# Designing a nanobody against ParE, one mutation at a time

The target is the plasmid stabilization system protein ParE from Hyphomicrobiales, possibly a single domain of it.

Target sequence: MRVVFTAAALDDLDRILDHIAENFPTVAEPFRTRLTAVLARIGEWPQSAQHVADDPGVRLAPLIRYPYNVFYRVTADAVEILHIHHVARE

Starting nanobody sequence: QVQLQESGGGLVQAGGSLRLSCAASGRTSSIITMGWFRQAPGKEREFVATIDLLSGSTYYTDSVKGRFTISRDNAKNTVYLQMNSLKPDDTAVYYCAASPDFNQRSLRPSYVDYWGQGTQVTVSS

Computed backbone of the complex, before any changes:
Amino acid sequence: MRVVFTAAALDDLDRILDHIAENFPTVAEPFRTRLTAVLARIGEWPQSAQHVADDPGVRLAPLIRYPYNVFYRVTADAVEILHIHHVARE
Amino acid sequence: QVQLQESGGGLVQAGGSLRLSCAASGRTSSIITMGWFRQAPGKEREFVATIDLLSGSTYYTDSVKGRFTISRDNAKNTVYLQMNSLKPDDTAVYYCAASPDFNQRSLRPSYVDYWGQGTQVTVSS
């Protein structure tokens, strides 16, 4: 299934990648590789992640090994990435 | 807003090589996928190759596998298409493409958000 970023999710990603590049530069490539794997899994298995409790239709996929969650919804033809947030910012 | 600029096209004999470049500028942190398409006269624009800018994974149309290589510059938002063993059938205008969408497979033209102006590649017999 097609994986589409919203403008908000692109802003989140830009901030996260800038933060990592500035503070943890050796993590930048492994982080991008892990994020790519999670996005590929979401596109392949869009219905496999748990729902967010108070927002039906929104699903949460954790980045194992990194403290971030990918929030997405499934539409007729695409998975829409809504946000990428640090687990402690909820 | 992203701007794409291709270079490196030209005339080459069959069996020869060319390297195309595409430089992206503007809000380039929002680009997730870049790639190349081509369009021969009287034909629809067809997919050639993509590269995933998060991990560097690549994907090619069957007719160019083993002859073409897409790559990226780690320090710049530039992608390259190395075209070896060129054939007259490779003659086309080559377009750089970019999308904020994640894709590790072929990219449909309707899903491309940003196009370059194109660069002509002509392969003579």
């Amino acid at each position: 299934m097609r994986v589409v970023f919203t403008a908000a999710a692109l802003d989140d990603l830009d901030r996260i990648l800038d933060h990592i590049a500035e503070n943890f530069p050796t993590v930048a490539e492994p982080f991008r590789t892990r994020l790519t794997a999670v996005l590929a899994r979401i596109g392949e298995w869009p219905q496999s992640a748990q729902h967010v409790a108070d927002d039906p239709g929104v699903r949460l996929a954790p980045l194992i090994r990194y403290p971030y969650n990918v929030f997405y919804r499934v539409t007729a033809d695409a998975v829409e990435i809504l946000h990428i947030h640090h687990v402690a910012r909820e | 807003q992203v701007q794409l600029q291709e270079s490196g096209g030209g005339l080459v004999q069959a069996g020869g090589s060319l390297r195309l470049s595409c430089a992206a500028s503007g809000r380039t942190s929002s680009i997730i996928t870049m790639g190349w398409f081509r369009q021969a006269p009287g034909k629809e624009r067809e997919f050639v190759a993509t590269i995933d800018l998060l991990s560097g994974s690549t994907y090619y149309t069957d007719s160019v596998k083993g002859r073409f290589t897409i790559s990226r510059d780690n320090a710049k938002n530039t992608v390259y298409l190395q075209m070896n063993s060129l054939k007259p059938d490779d003659t086309a205008v080559y377009y750089c493409a970019a999308s904020p969408d994640f894709n590790q497979r072929s990219l449909r033209p309707s899903y491309v958000d940003y196009w370059g102006q194109g660069t002509q590649v002509t392969v003579s017999s």

The site on the target combines an early strand (V3, V4, F5), the flanking loop residues R2 and T6, and two helical stretches. One carries A7, L10, D11, L13 and D14, and the other R32, L35, T36, L39 and A40.

The nanobody approaches with its three binding loops, CDR1, CDR2 and CDR3, and is numbered sequentially, without an antibody numbering scheme. Each trial mutates the incumbent, the best design so far. All structures and binding effects here are computed, and none is measured.

## Trial 1

Problem: What does S to Y at position 30, in CDR1, do to the starting design?

Solution: It is predicted to improve binding greatly, and this design becomes the incumbent. Serine only grazes the target's L10, whereas tyrosine packs against it and hydrogen-bonds to D11. A ring tipped with a hydroxyl plausibly suits these greasy and acidic neighbors. Elsewhere, the binder's L54 gains contact with the target's T36, while the binder's R27 loses its salt bridge to D11.

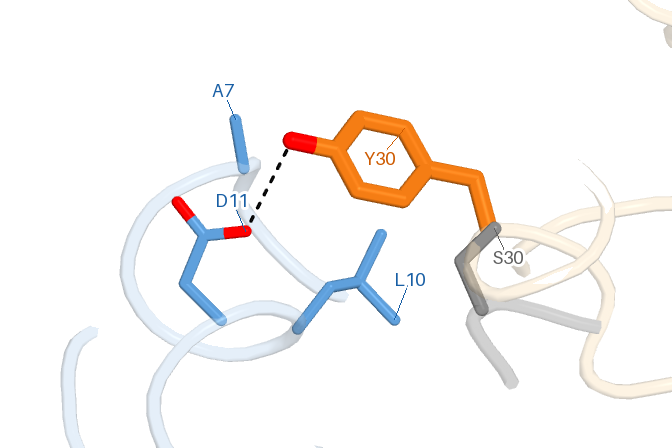
S to Y at position 30, with the old side chain in gray, the new one in orange and target residues A7, L10 and D11 in blue. Only one of the repeated predictions is pictured each time, with dashes for its possible hydrogen bonds; the text counts only contacts that most of the models share.

## Trial 2

Problem: How does CDR3 respond to P to W at position 100?

Solution: The variant is expected to be a much weaker binder. Proline lightly brushes the target's F5 and L10, but tryptophan yields no reliable bound structure. Its broad, rigid rings may not fit here, so proline stays.

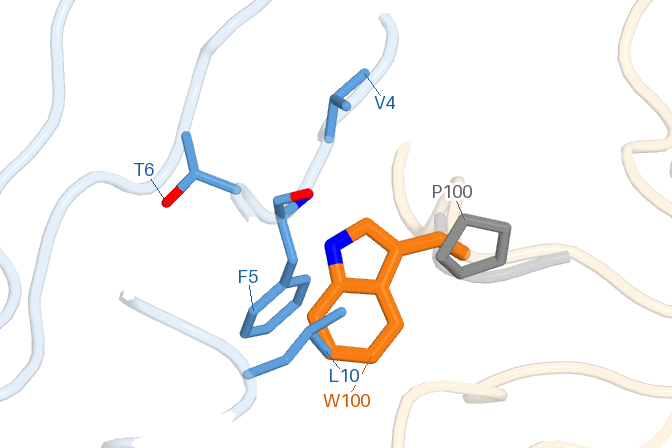
P to W at position 100, overlaid on the earlier pose, with target V4, F5, T6 and L10.

## Trial 3

Problem: What follows from D to V at position 101, also in CDR3?

Solution: This is predicted to destabilize the complex severely and is dropped. Aspartate forms a salt bridge with the target's R2 and rests against V4. The valine variant cannot be placed with confidence, perhaps because a short, branched hydrocarbon offers arginine no polar partner.

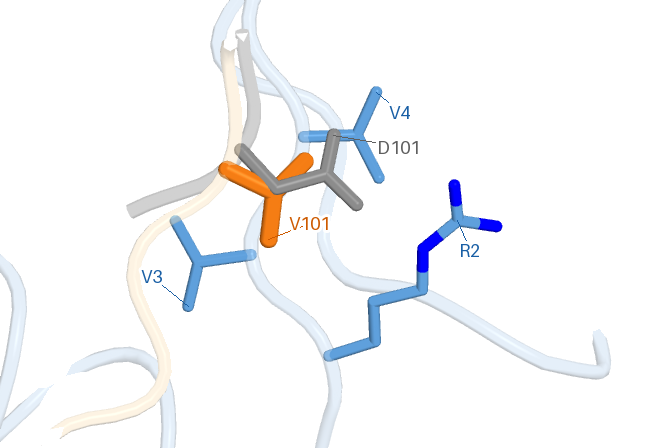
D to V at position 101, overlaid on the earlier pose, with target R2, V3 and V4.

## Trial 4

Problem: How does I to Q at position 32, in CDR1, affect binding?

Solution: A large impairment is predicted, and isoleucine stays. It packs against the target's L10, while glutamine leaves the binding arrangement uncertain. A polar amide is probably a poor substitute on this hydrophobic patch.

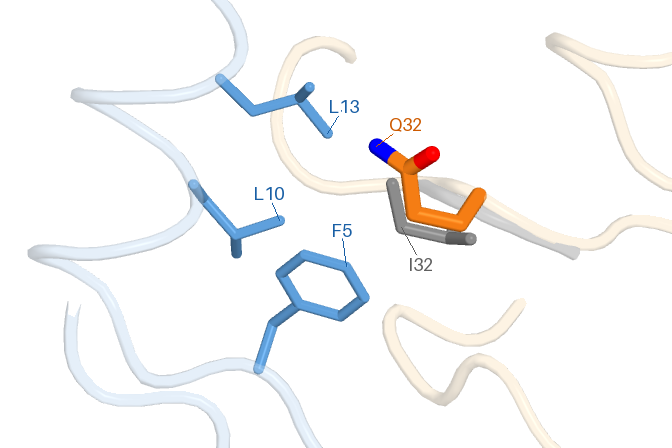
I to Q at position 32, overlaid on the earlier pose, with target F5, L10 and L13.

## Trial 5

Problem: What happens when D to K at position 101 reverses a CDR3 charge?

Solution: A far weaker binder is expected, so the incumbent stands. No dependable pose emerges to replace aspartate's contacts with the target's R2 and V4. Repulsion between lysine and R2 is a likely cause.

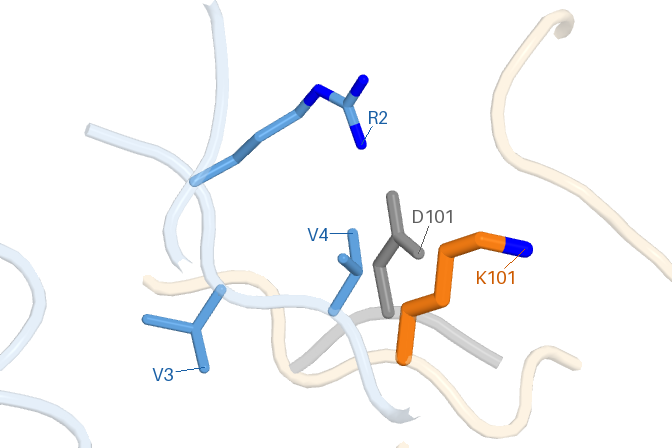
D to K at position 101, with target R2, V3 and V4.

## Trial 6

Problem: What does CDR2 make of L to F at position 54?

Solution: The mutation is predicted to impair binding sharply and is set aside. Leucine lies against the target's T36, but the phenylalanine variant finds no convincing placement. Both are hydrophobic, which suggests that the flat, larger ring has an unsuitable shape for this helix surface.

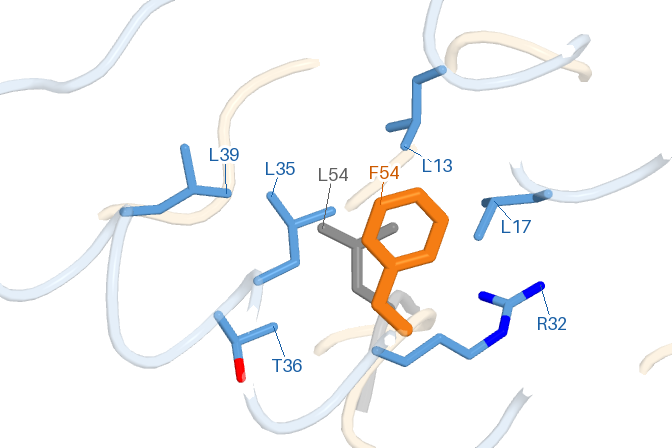
L to F at position 54, overlaid on the earlier pose, with target L13, R32, L35, T36 and L39.

## Trial 7

Problem: How does P to R at position 100, in CDR3, fare?

Solution: It is predicted to stabilize the complex, and R100 joins Y30 in the incumbent. Arginine packs against the target's L10, which proline only skims. The binder's I32 also gains packing on the target's F5, and its D101 on R2. Arginine's slender, flexible stem can probably lie along a leucine where tryptophan's rings cannot.

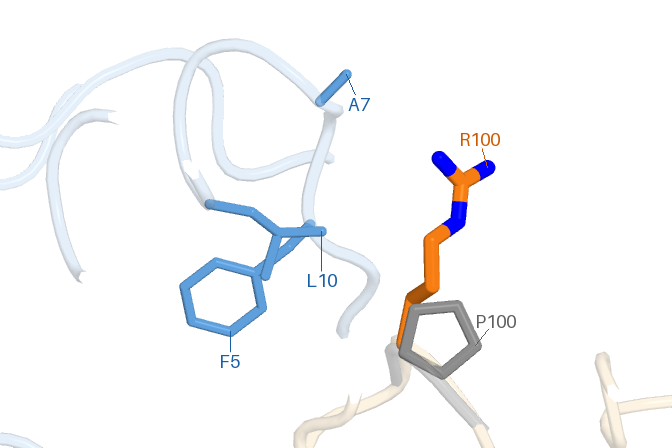
P to R at position 100, with target F5, A7 and L10.

## Trial 8

Problem: What is the effect of F to M at position 102, in CDR3?

Solution: The result is expected to be a much weaker binder, and phenylalanine stays. Both residues hydrogen-bond backbone to backbone with the target's V3 and pack on T36 and L39. Methionine reaches F5 but gives up packing on V3 and A40, and the binder's L54 shifts from the target's T36 toward R32 and L35. An aromatic ring seems better at filling the space between strand and helix.

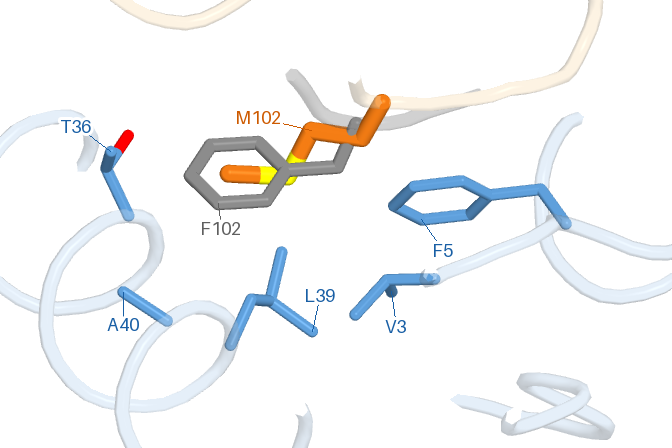
F to M at position 102, with target V3, F5, T36, L39 and A40.

## Trial 9

Problem: What comes of I to S at position 31, in CDR1?

Solution: Binding is predicted to improve greatly, and S31 enters the incumbent. Isoleucine has no consistent target contact and serine merely grazes L10, so the benefit is probably indirect. The binder's S29 now packs on the target's L10, and its L53 and L54 form backbone hydrogen bonds to the target's R32. Meanwhile, the binder's Y30 loses its contacts with A7, L10 and D11. A small residue may let CDR1 and CDR2 settle differently, in a way that outweighs that loss.

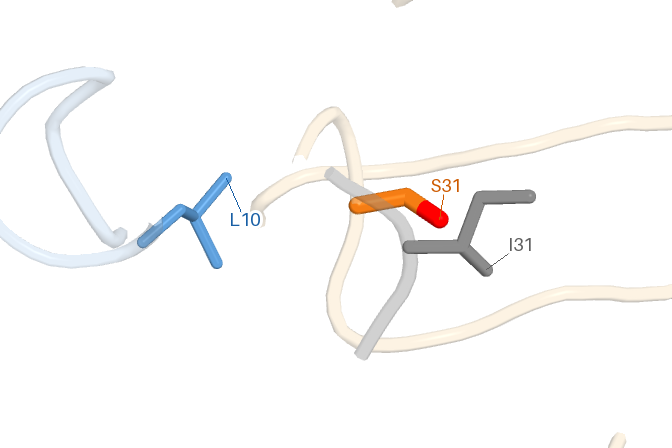
I to S at position 31, with target L10.

## Trial 10

Problem: How does the design take D to Y at position 101, in CDR3?

Solution: Predicted binding is about unchanged, so aspartate stays. Tyrosine trades the salt bridge for packing on the target's R2 and V4, and the binder's Y111 gains a hydrogen bond to R2. These contacts may compensate for the missing charge.

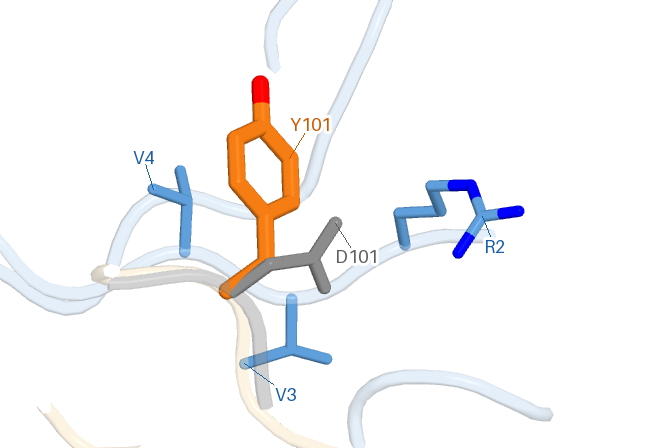
D to Y at position 101, with target R2, V3 and V4.

## Trial 11

Problem: What does S to L at position 31 do in CDR1?

Solution: It is predicted to destabilize the complex strongly, and serine stays. Leucine loses serine's light touch on the target's L10 and finds no lasting contact. The binder's Y30 regains L10 and D11, and its I32 packs on L10. However, its S29 leaves L10, and its L54 stops packing on the target's R32 and L35. Like isoleucine, leucine may be too bulky for the loop arrangement that serine allows.

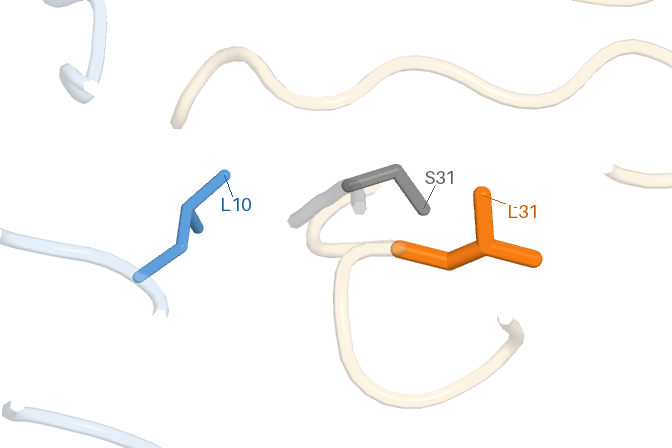
S to L at position 31, with target L10.

## Trial 12

Problem: What results from D to N at position 101, which removes a CDR3 charge?

Solution: The variant is expected to be neither a stronger nor a weaker binder, and the incumbent holds. A hydrogen bond to the target's R2 replaces the salt bridge. Aspartate, asparagine and tyrosine can all engage arginine favorably, which may separate them from valine and lysine, although those two are tested in an earlier incumbent.

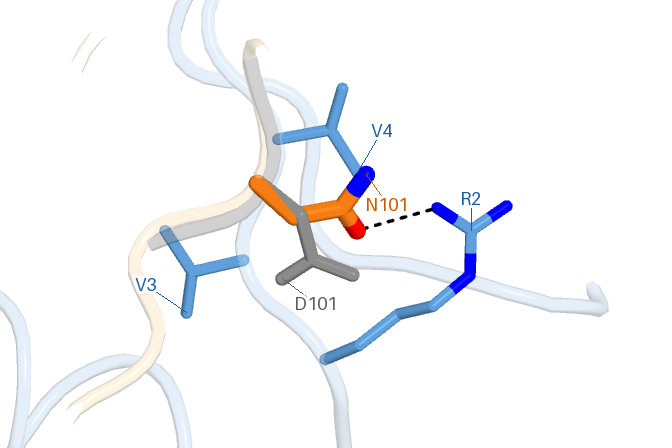
D to N at position 101, with target R2, V3 and V4.

## Trial 13

Problem: With S31 in place, what does R to P at position 100 do in CDR3?

Solution: This reversal is predicted to impair binding heavily, so arginine stays. Proline keeps the packing on the target's V4 and the backbone-to-backbone hydrogen bond with F5. It loses arginine's packing on L10 and additional hydrogen bond to the F5 backbone. The binder's I32 picks up L10, but its L54 loses T36 and the hydrogen bond to the target's R32. Arginine's reach appears to support the wider interface.

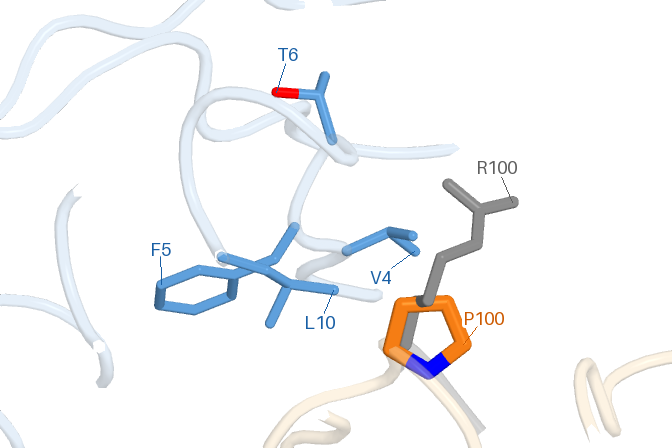
R to P at position 100, with target V4, F5, T6 and L10.

## Trial 14

Problem: How does F to W at position 102, in CDR3, compare?

Solution: The complex is predicted to be about as stable as before, and phenylalanine stays. Both rings pack on the target's V3, F5, T36, L39 and A40, with the backbone hydrogen bond to V3 intact. The binder's I32 gains L10, while its R100 loses the additional hydrogen bond to F5. Either aromatic seems to fill this space adequately.

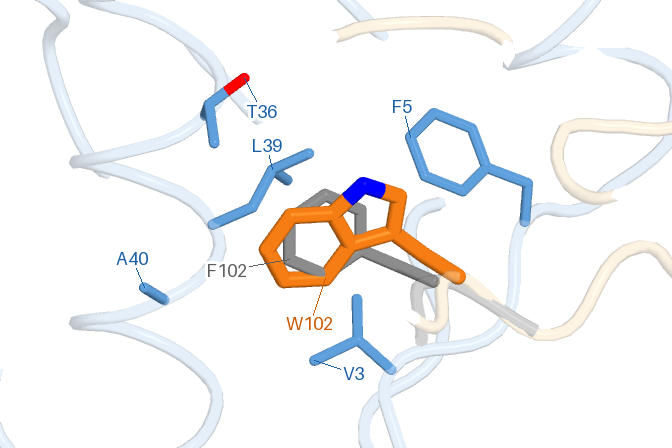
F to W at position 102, with target V3, F5, T36, L39 and A40.

## Trial 15

Problem: What does Y to W at position 111, late in CDR3, bring?

Solution: Little change in binding is predicted, and tyrosine stays. Either ring packs against the target's R2, as aromatics often do with arginine. New contact between the binder's S29 and the target's D11 brings no evident benefit.

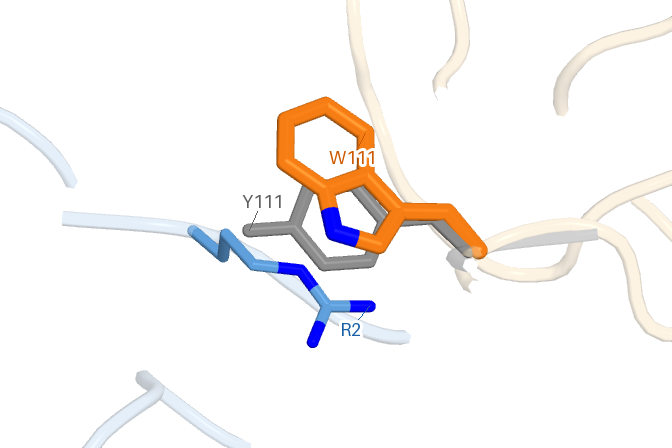
Y to W at position 111, with target R2.

## Trial 16

Problem: How does S to Q at position 55, in CDR2, turn out?

Solution: An equally strong binder is expected, more or less, so serine stays. Glutamine preserves the packing on the target's T36 and adds a hydrogen bond to T33. That bond may only replace one to water.

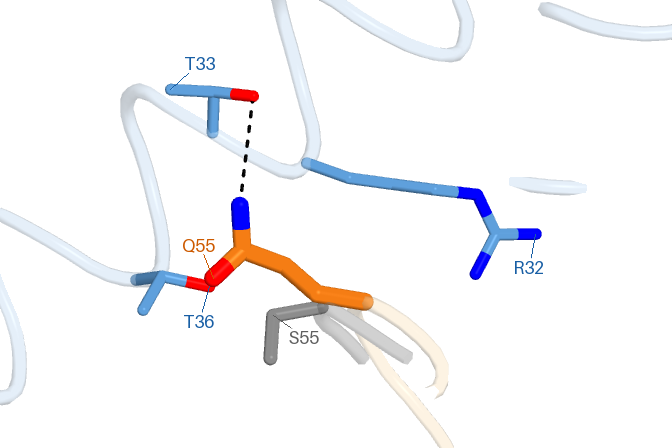
S to Q at position 55, with target R32, T33 and T36.

## Trial 17

Problem: What does L to Q at position 54 mean for CDR2?

Solution: The mutation is predicted to destabilize the complex greatly and is not kept. Leucine packs on the target's L13, R32, L35 and T36, and its backbone hydrogen-bonds to R32. Glutamine has only a hydrogen bond to R32. The binder's S29 gains packing on D14 and its D101 on R2, but these apparently cannot replace a well-fitted hydrophobic side chain.

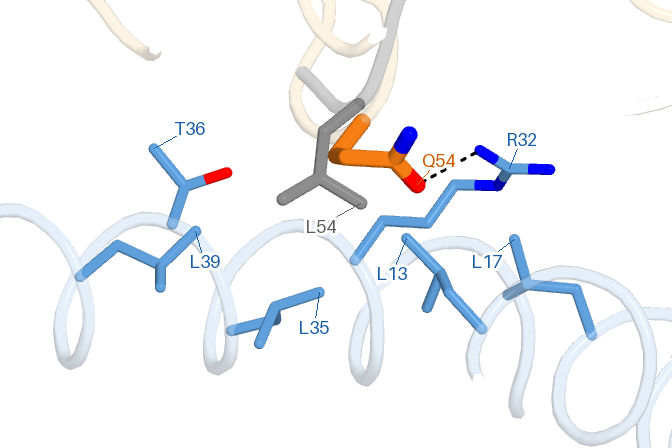
L to Q at position 54, with target L13, R32, L35, T36 and L39.

## What this target wants from a binder

The best design comes from trial 9 and carries S to Y at position 30, I to S at position 31 and P to R at position 100. It is expected to be a far stronger binder than the start, and its interface is modelled with confidence.

Final sequence: QVQLQESGGGLVQAGGSLRLSCAASGRTSYSITMGWFRQAPGKEREFVATIDLLSGSTYYTDSVKGRFTISRDNAKNTVYLQMNSLKPDDTAVYYCAASRDFNQRSLRPSYVDYWGQGTQVTVSS

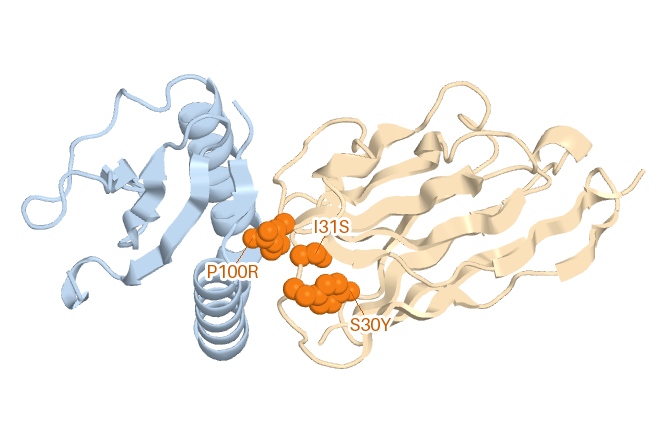
The final complex, with the target in pale blue, the binder in pale orange and side chains that differ from the start as orange spheres.

In CDR3, the predictions favor an aromatic ring at position 102, F or W, between the target's strand and helix, and flexible arginine at 100, along V4, F5 and L10. Both positions also pair with the strand's backbone. Beside the target's R2, position 101 accepts D, N or Y, and position 111 accepts Y or W.

In CDR2, they favor leucine at 54, set against the target's L13, R32, L35 and T36, while 55 tolerates S or Q. In CDR1, they favor small serine at 31 and hydrophobic isoleucine at 32, against F5. Tyrosine at 30 helps early in the predictions, but its direct contacts do not persist. In the final model, the binder's S29 covers the target's L10 and its R27 again pairs with D11.

The predictions argue against bulky aliphatics at 31, glutamine at 32 or 54, phenylalanine at 54, proline or tryptophan at 100, valine or lysine at 101, and methionine at 102.